Interviewer: How does a nanobody grip a surface of strands and loops where aromatic rings lie among charged side chains? That is the problem posed by this glyoxalase superfamily protein from Bacillales.

Target: MAQFEIAGTTPILRMYDEEATKQFYTEFLEFRMDWEHRYEPDLPLYMQVSSGGCILHLSGHFGDGTPGTAVRIGVRNTEAFHDMLAAKRYKHARPGYNREERSVTLHDPSGNLLRFYEEIES

Starting nanobody: QVQLQESGGGLVQPGGSLRLSCAASGSSAFFPYPGWYRQTPGNQRELVATISYNGYTNYADSLKGRFTISRENAENTVYLQMNSLKPEDTAIYYCKYDALLSRGIFAYYWGQGTQVTVSS

This is the structural model for those sequences.
């Protein structure tokens, strides 16, 4: 009998504004820009950003994601994460911290919902 | 079809150095995360290092500091500089390339392997 193991997941989120999206994920959230690609020069951008074990794809291609999609992202020490965000003068958002849930909820420039929650070390 | 050409292996004394290279040819595909793996007889292939297109590296913990991965994007070539080699580094070293075929879909290509032997 063949054995298998599901090894992880990589969400693909819809992206409408390439520059705003890059700025939000890399400058505001401080994710790494791992790579970006166009299959042809005039086609939409497809890219990967990451932070620690969190890997996201962002796609400008029609049909790759639905606007308003939500993802939950685990963070060890969400208060420190929020403090980093709050120290920035980013042009649109002043994120709130939910102390009861120990969470930060953000919308990216394309309307995707990012729910950063406190991950308890196992 | 992607063809991988590995080179730089061989016999070396403990404490010596080798530089492995692996060039991908036969395709204009985008390769976001090539890397190196190694295998000893009777064991599973294990990660040595990977490098992203933008230069972010990941190393197996036990090898950090002795081995350095780098890449030349224009030539689709990845390198592994191996310093301070020890007999336990004796293995077949394989390069691996990932070709981005479609959004979120990859094809993986392995080199044929190059022998590195560290013996006193």
């Amino acid at each position: 009998m063949a054995q298998f193991e599901i090894a992880g997941t990589t969400p693909i989120l819809r992206m409408y504004d390439e520059e705003a999206t890059k700025q939000f994920y890399t400058e505001f959230l401080e994710f790494r820009m791992d790579w970006e690609h166009r299959y042809e020069p005039d086609l939409p951008l497809y890219m990967q950003v990451s932070s620690g074990g969190c890997i996201l794809h962002l796609s400008g291609h029609f049909g790759d994601g639905t606007p308003g999609t939500a993802v939950r992202i685990g963070v060890r020490n969400t208060e420190a994460f929020h403090d980093m965000l709050a120290a920035k003068r980013y042009k649109h958002a002043r994120p709130g911290y939910n102390r009861e849930e120990r969470s930060v909820t953000l919308h990216d420039p394309s309307g995707n919902l990012l729910r950063f929650y406190e991950e308890i070390e196992s | 079809q992607v063809q991988l050409q590995e080179s730089g292996g061989g016999l070396v004394q403990p404490g010596g150095s080798l530089r492995l290279s692996c060039a991908a040819s036969g395709s204009s595909a985008f390769f976001p995360y090539p890397g190196w793996y190694r295998q000893t007889p009777g064991n599973q292939r294990e990660l040595v290092a990977t490098i992203s297109y933008n230069g972010y590296t990941n190393y197996a913990d036990s090898l950090k500091g002795r081995f350095t991965i780098s890449r030349e994007n224009a030539e689709n070539t990845v390198y592994l500089q191996m310093n301070s080699l020890k007999p336990e580094d004796t293995a077949i070293y394989y390069c691996k390339y990932d070709a981005l075929l479609s959004r979120g879909i990859f094809a993986y290509y392995w080199g044929q392997g190059t022998q590195v032997t560290v013996s006193s």

Designer: Rings need cover, while charges need partners or water. Every structure and effect on binding here is computed, not measured. Numbering runs sequentially along each chain, not by an antibody scheme. Each round alters the template, the best design so far.

Interviewer: Take F106Y, in CDR3. What does Phe106 touch?

Designer: That is unclear, since the starting nanobody has no reliable pose. The change is predicted to be damaging. Tyr106 leaves the pose uncertain, so contacts offer no explanation.

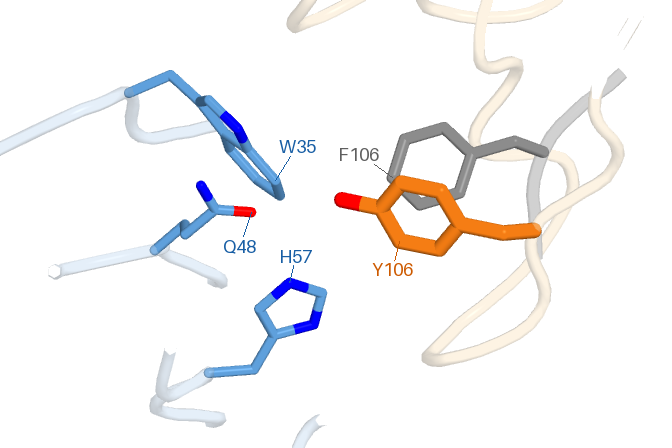
F106Y near target Trp35, Gln48 and His57, with the old side chain gray, the new orange and the target blue. Each close-up shows one of several predicted models, with close polar atoms joined by dashes; only those that persist from model to model count as bonds in the text.

Interviewer: And S102R, in the same loop?

Designer: Ser102 likewise has no dependable contacts. Arginine is predicted to be highly advantageous and enters the template. A credible pose emerges, although Arg102 only grazes target Tyr39, too little to explain the gain.

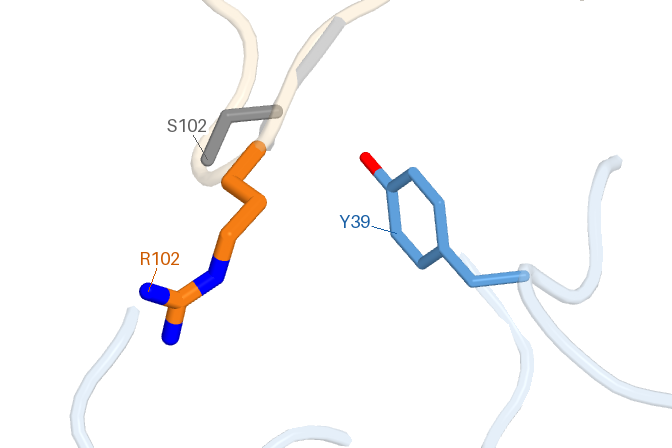
S102R beside target Tyr39.

Interviewer: What about Y33M, in CDR1?

Designer: Tyr33 hydrogen-bonds to target Arg32 and rests against Asp34. This change is predicted to be strongly advantageous and is kept. Binder Met33 lies on target Trp35, while binder Thr57 and Asn58 take over bonding to Arg32. The backbone bond to target Tyr39 passes from Leu101 to Arg103. Flexible methionine probably suits the indole and lets CDR2 settle.

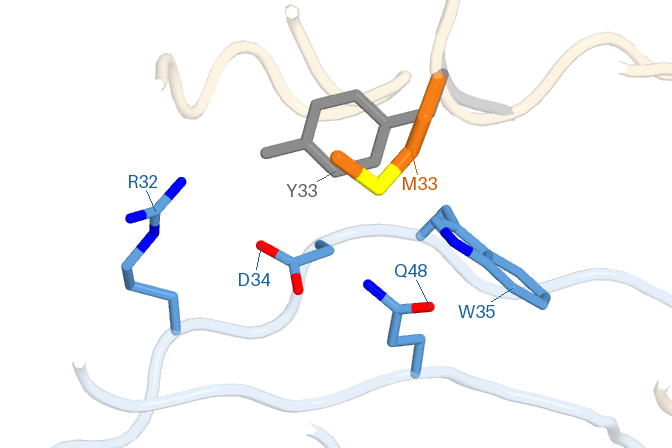
Y33M with target Arg32, Asp34, Trp35 and Gln48.

Interviewer: What does G104S do in CDR3?

Designer: Gly104 bonds through its backbone to target Tyr46. Serine is predicted to be severely damaging. The pose becomes unreliable, perhaps because the loop needs glycine's small size or backbone freedom.

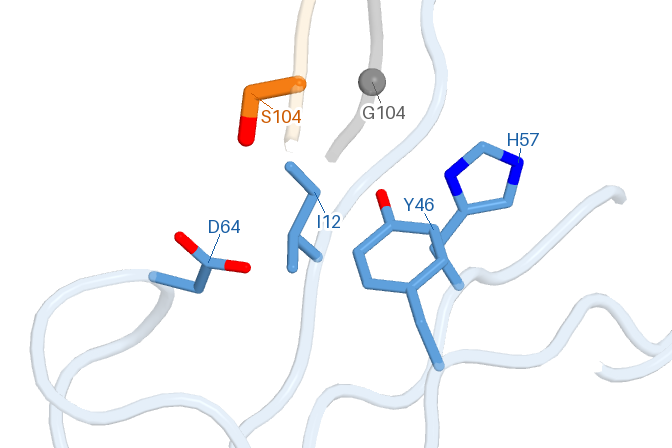
G104S near target Ile12, Tyr46, His57 and Asp64.

Interviewer: And next door, R103H?

Designer: Besides its backbone bond, Arg103 lies against target Tyr39, Tyr46, His61 and Asp64, forming a salt bridge with the aspartate. Histidine is predicted to be tolerated, leaving the template unchanged. It touches and hydrogen-bonds to Asp64, so the salt bridge seems replaceable.

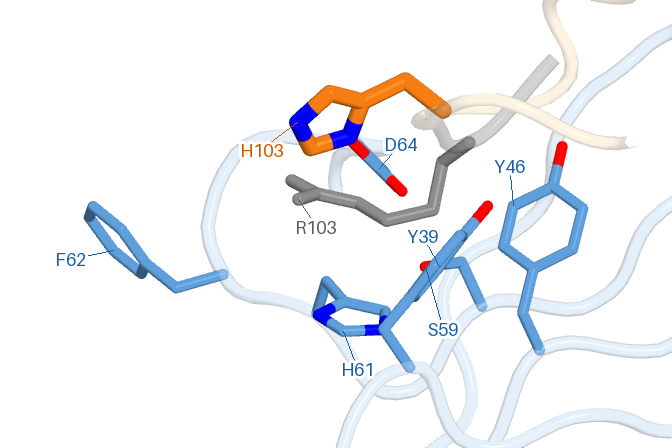
R103H with target Tyr39, Tyr46, His61 and Asp64.

Interviewer: How does M33T fare?

Designer: Binder Met33 covers target Trp35. The swap is predicted to be tolerated, without improvement. Threonine hardly reaches the ring, and binder Asn58 loses its bond to Arg32, so neither contact appears essential.

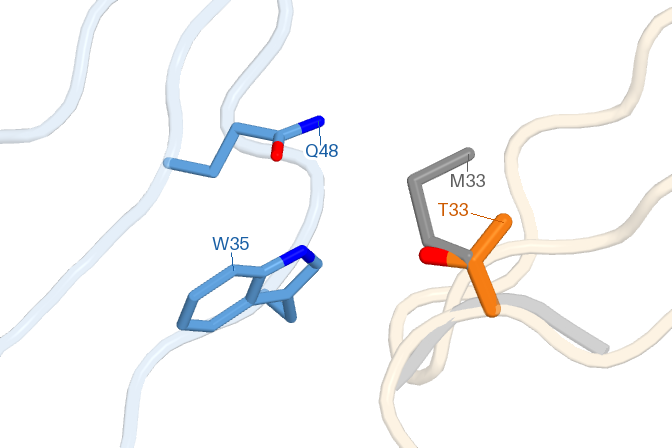
M33T near target Trp35 and Gln48.

Interviewer: What about R103T?

Designer: It replaces the arginine spanning target Tyr39, Tyr46, His61 and Asp64, and is predicted to be damaging. Thr103 only brushes His61. The pose shifts: binder Leu100 packs on Tyr46 instead of Tyr39, the Phe30 and Leu100 backbones bond to Tyr39, and CDR2 loses its bonds to Arg32. Threonine's branching may fit this loop poorly.

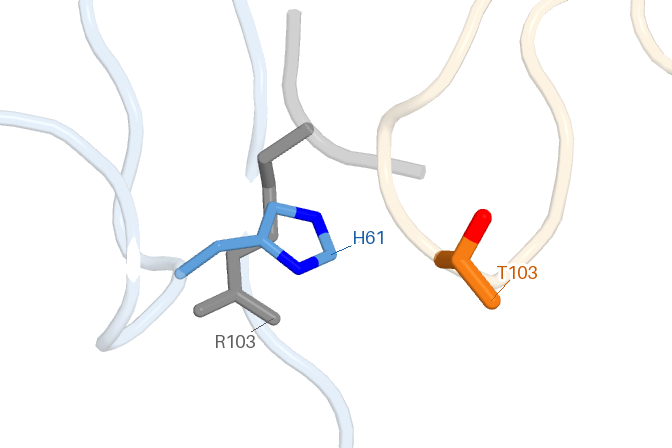
R103T near target His61, with the old binder laid onto the new pose.

Interviewer: And A29L, in CDR1?

Designer: Ala29 makes no lasting contact. The predicted effect is neutral, and alanine stays. Leucine finds no steady partner either.

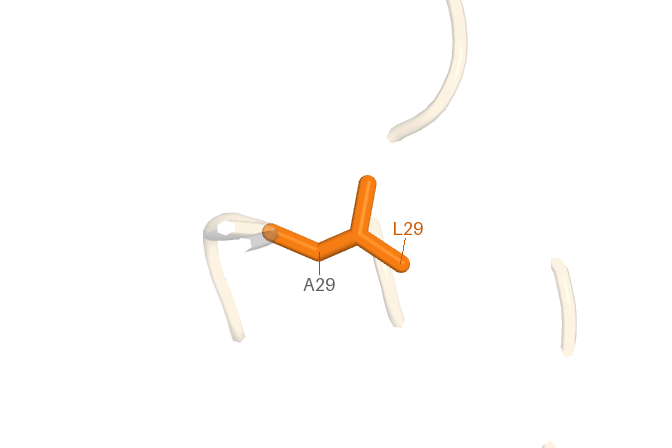
A29L, with no target residue close enough to draw.

Interviewer: What happens with Y56L, in CDR2?

Designer: Tyr56 lies across target Arg32 and Met33. Leucine is predicted to be very damaging. It retains only Arg32, while binder Asn54 loses its backbone pairing with Asp34, and Thr57 and Asn58 release Arg32. A flat ring probably braces this whole loop.

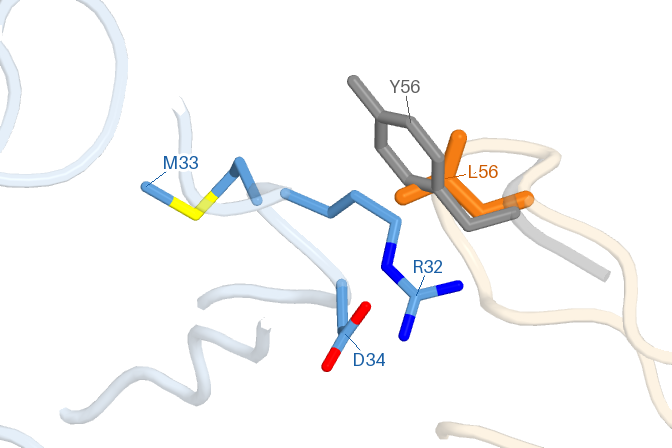
Y56L with target Arg32, Met33 and Asp34.

Interviewer: Suppose two changes come together, M33T/R103G?

Designer: Binder Met33 covers target Trp35, and Arg103 reaches Tyr39, Tyr46, His61 and Asp64. The pair is predicted to be tolerated and is not adopted. Both replacements make only faint contact, and the bonds to Arg32 and from Gly104 to Tyr46 disappear. Binder Leu101 and Arg102 engage Tyr39, possibly compensating. Threonine's earlier cost at 103 therefore seems more than a matter of lost reach.

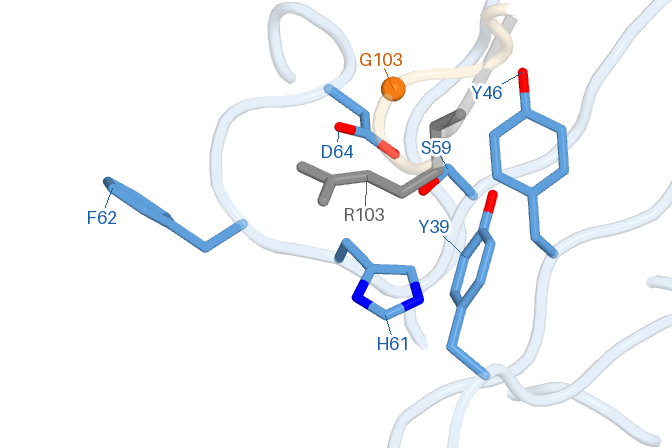
R103G with target Tyr39, Tyr46, His61 and Asp64.

Interviewer: And S52Y, in CDR2?

Designer: Ser52 nestles against target Asp34 and hydrogen-bonds to its backbone. The prediction is heavily damaging. Tyrosine still touches Asp34 but loses the bond. Binder Asn54 trades its backbone pairing for a side-chain bond, Met33 leaves Trp35, and Tyr56 leaves target Met33, despite a new Leu101 bond to Tyr39. The bulky ring likely pries the surfaces apart.

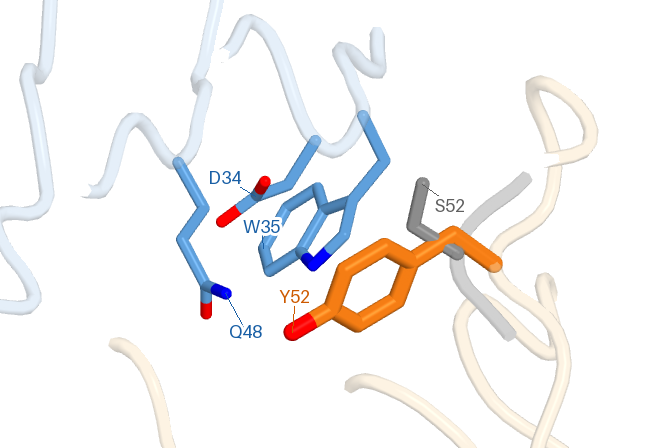
S52Y with target Asp34, Trp35 and Gln48.

Interviewer: What of L100Y/R103H, both in CDR3?

Designer: Leu100 sits against target Trp35, His37 and Tyr39, and Arg103 has its salt bridge to Asp64. Together the changes are predicted to be advantageous, and both join the template. Tyr100 contacts Trp35, His37 and Tyr46, while His103 contacts Tyr46 and His61 and bonds to Asp64. Since R103H alone is neutral, tyrosine's fit among the rings probably supplies the gain, though it may depend on the histidine.

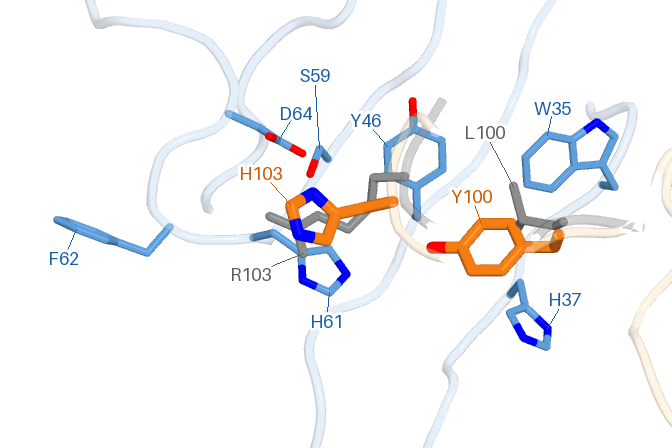
L100Y/R103H with target Trp35, His37, Tyr46, His61 and Asp64.

Interviewer: How does this template take G104A?

Designer: Gly104 still bonds to target Tyr46. Alanine is predicted to be severely damaging. It presses on Tyr46 without that bond, suggesting, as serine does, that even a small side chain disturbs the backbone's approach.

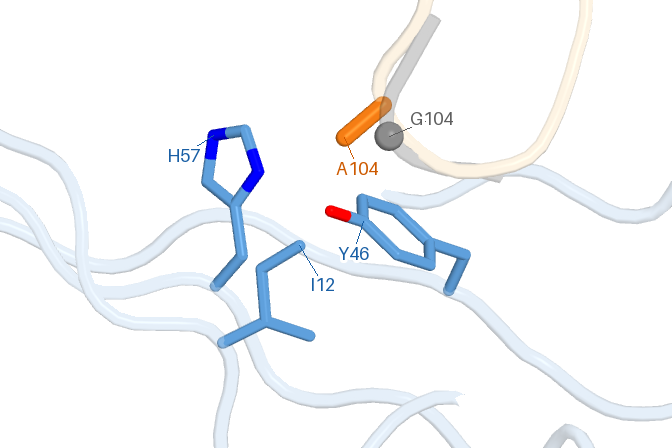
G104A with target Ile12, Tyr46 and His57.

Interviewer: And A29L in this setting?

Designer: Ala29 still has no regular partner. Leucine is again predicted to be tolerated and is not retained. It too stays clear of the target.

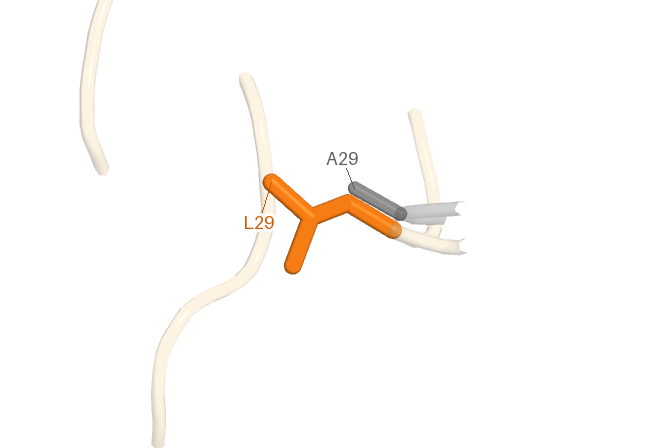
A29L, with no target residue within drawing range.

Interviewer: What about Y56F?

Designer: Tyr56 rests on target Arg32 and Met33. Removing its hydroxyl is predicted to be neutral, so tyrosine remains. Phenylalanine keeps both contacts, which points to the ring as the useful part.

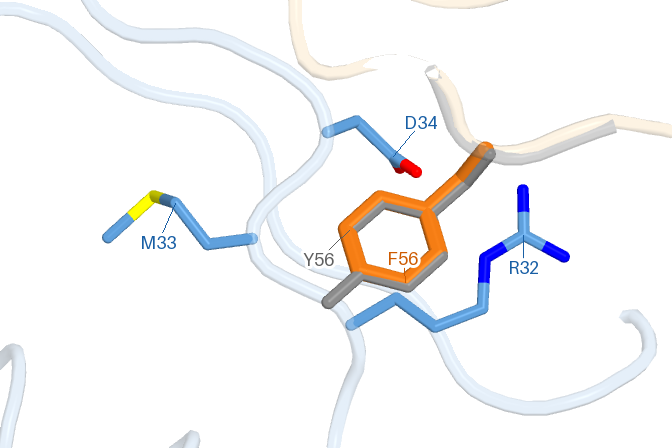
Y56F with target Arg32, Met33 and Asp34.

Interviewer: And M33T/G104A?

Designer: Binder Met33 touches target Trp35, and Gly104 bonds to Tyr46. This combination is predicted to be highly damaging. No trustworthy pose remains. G104A is the likely cause, being very costly alone, whereas M33T is tolerated in the earlier template.

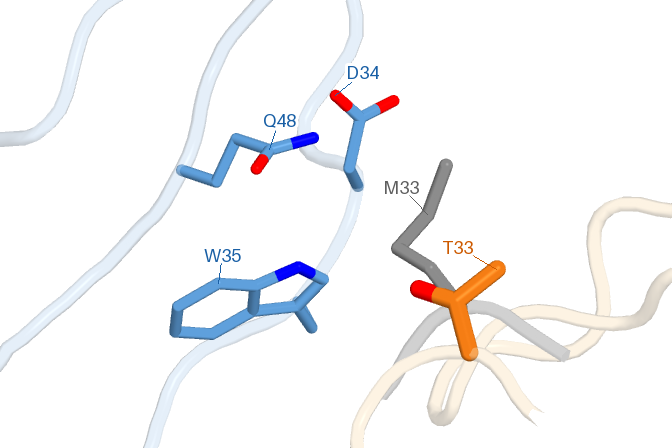
M33T near target Asp34, Trp35 and Gln48.

Interviewer: Which design comes out best?

Designer: The one carrying Y33M/L100Y/S102R/R103H, predicted to be far better than the start, with a confidently modelled interface.

Final nanobody: QVQLQESGGGLVQPGGSLRLSCAASGSSAFFPMPGWYRQTPGNQRELVATISYNGYTNYADSLKGRFTISRENAENTVYLQMNSLKPEDTAIYYCKYDAYLRHGIFAYYWGQGTQVTVSS

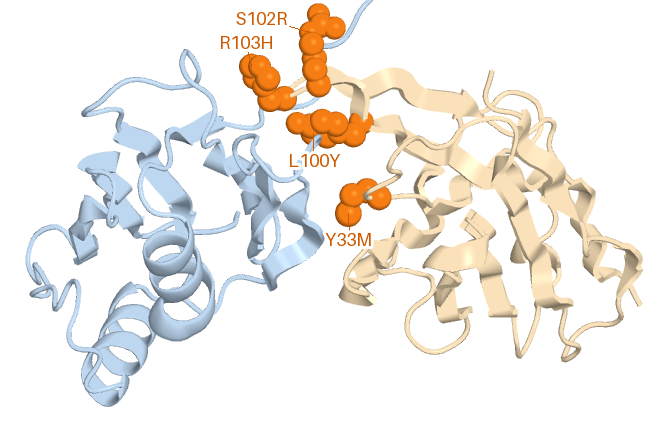
The final complex, with the target pale blue, the binder pale orange and the changed side chains as orange spheres.

Interviewer: What does this target want from a binder?

Designer: The predictions favor nonpolar and aromatic cover around target Trp35, supplied by binder Phe30, Pro32, Met33, Tyr100 and Phe106, with Tyr100 also reaching His37 and Tyr46. Along the target strand from Arg32 to Asp34, they favor small Ser52, an aromatic ring at 56, and hydrogen bonds from Asn54, Thr57 and Asn58. In CDR3 they favor Arg102, for unclear reasons, and glycine at 104. Histidine or arginine at 103 can pair with target Asp64, though that contact seems dispensable. They disfavor bulk at 52, leucine at 56, threonine at 103, even small side chains at 104 and, on evidence from an uncertain pose, tyrosine at 106.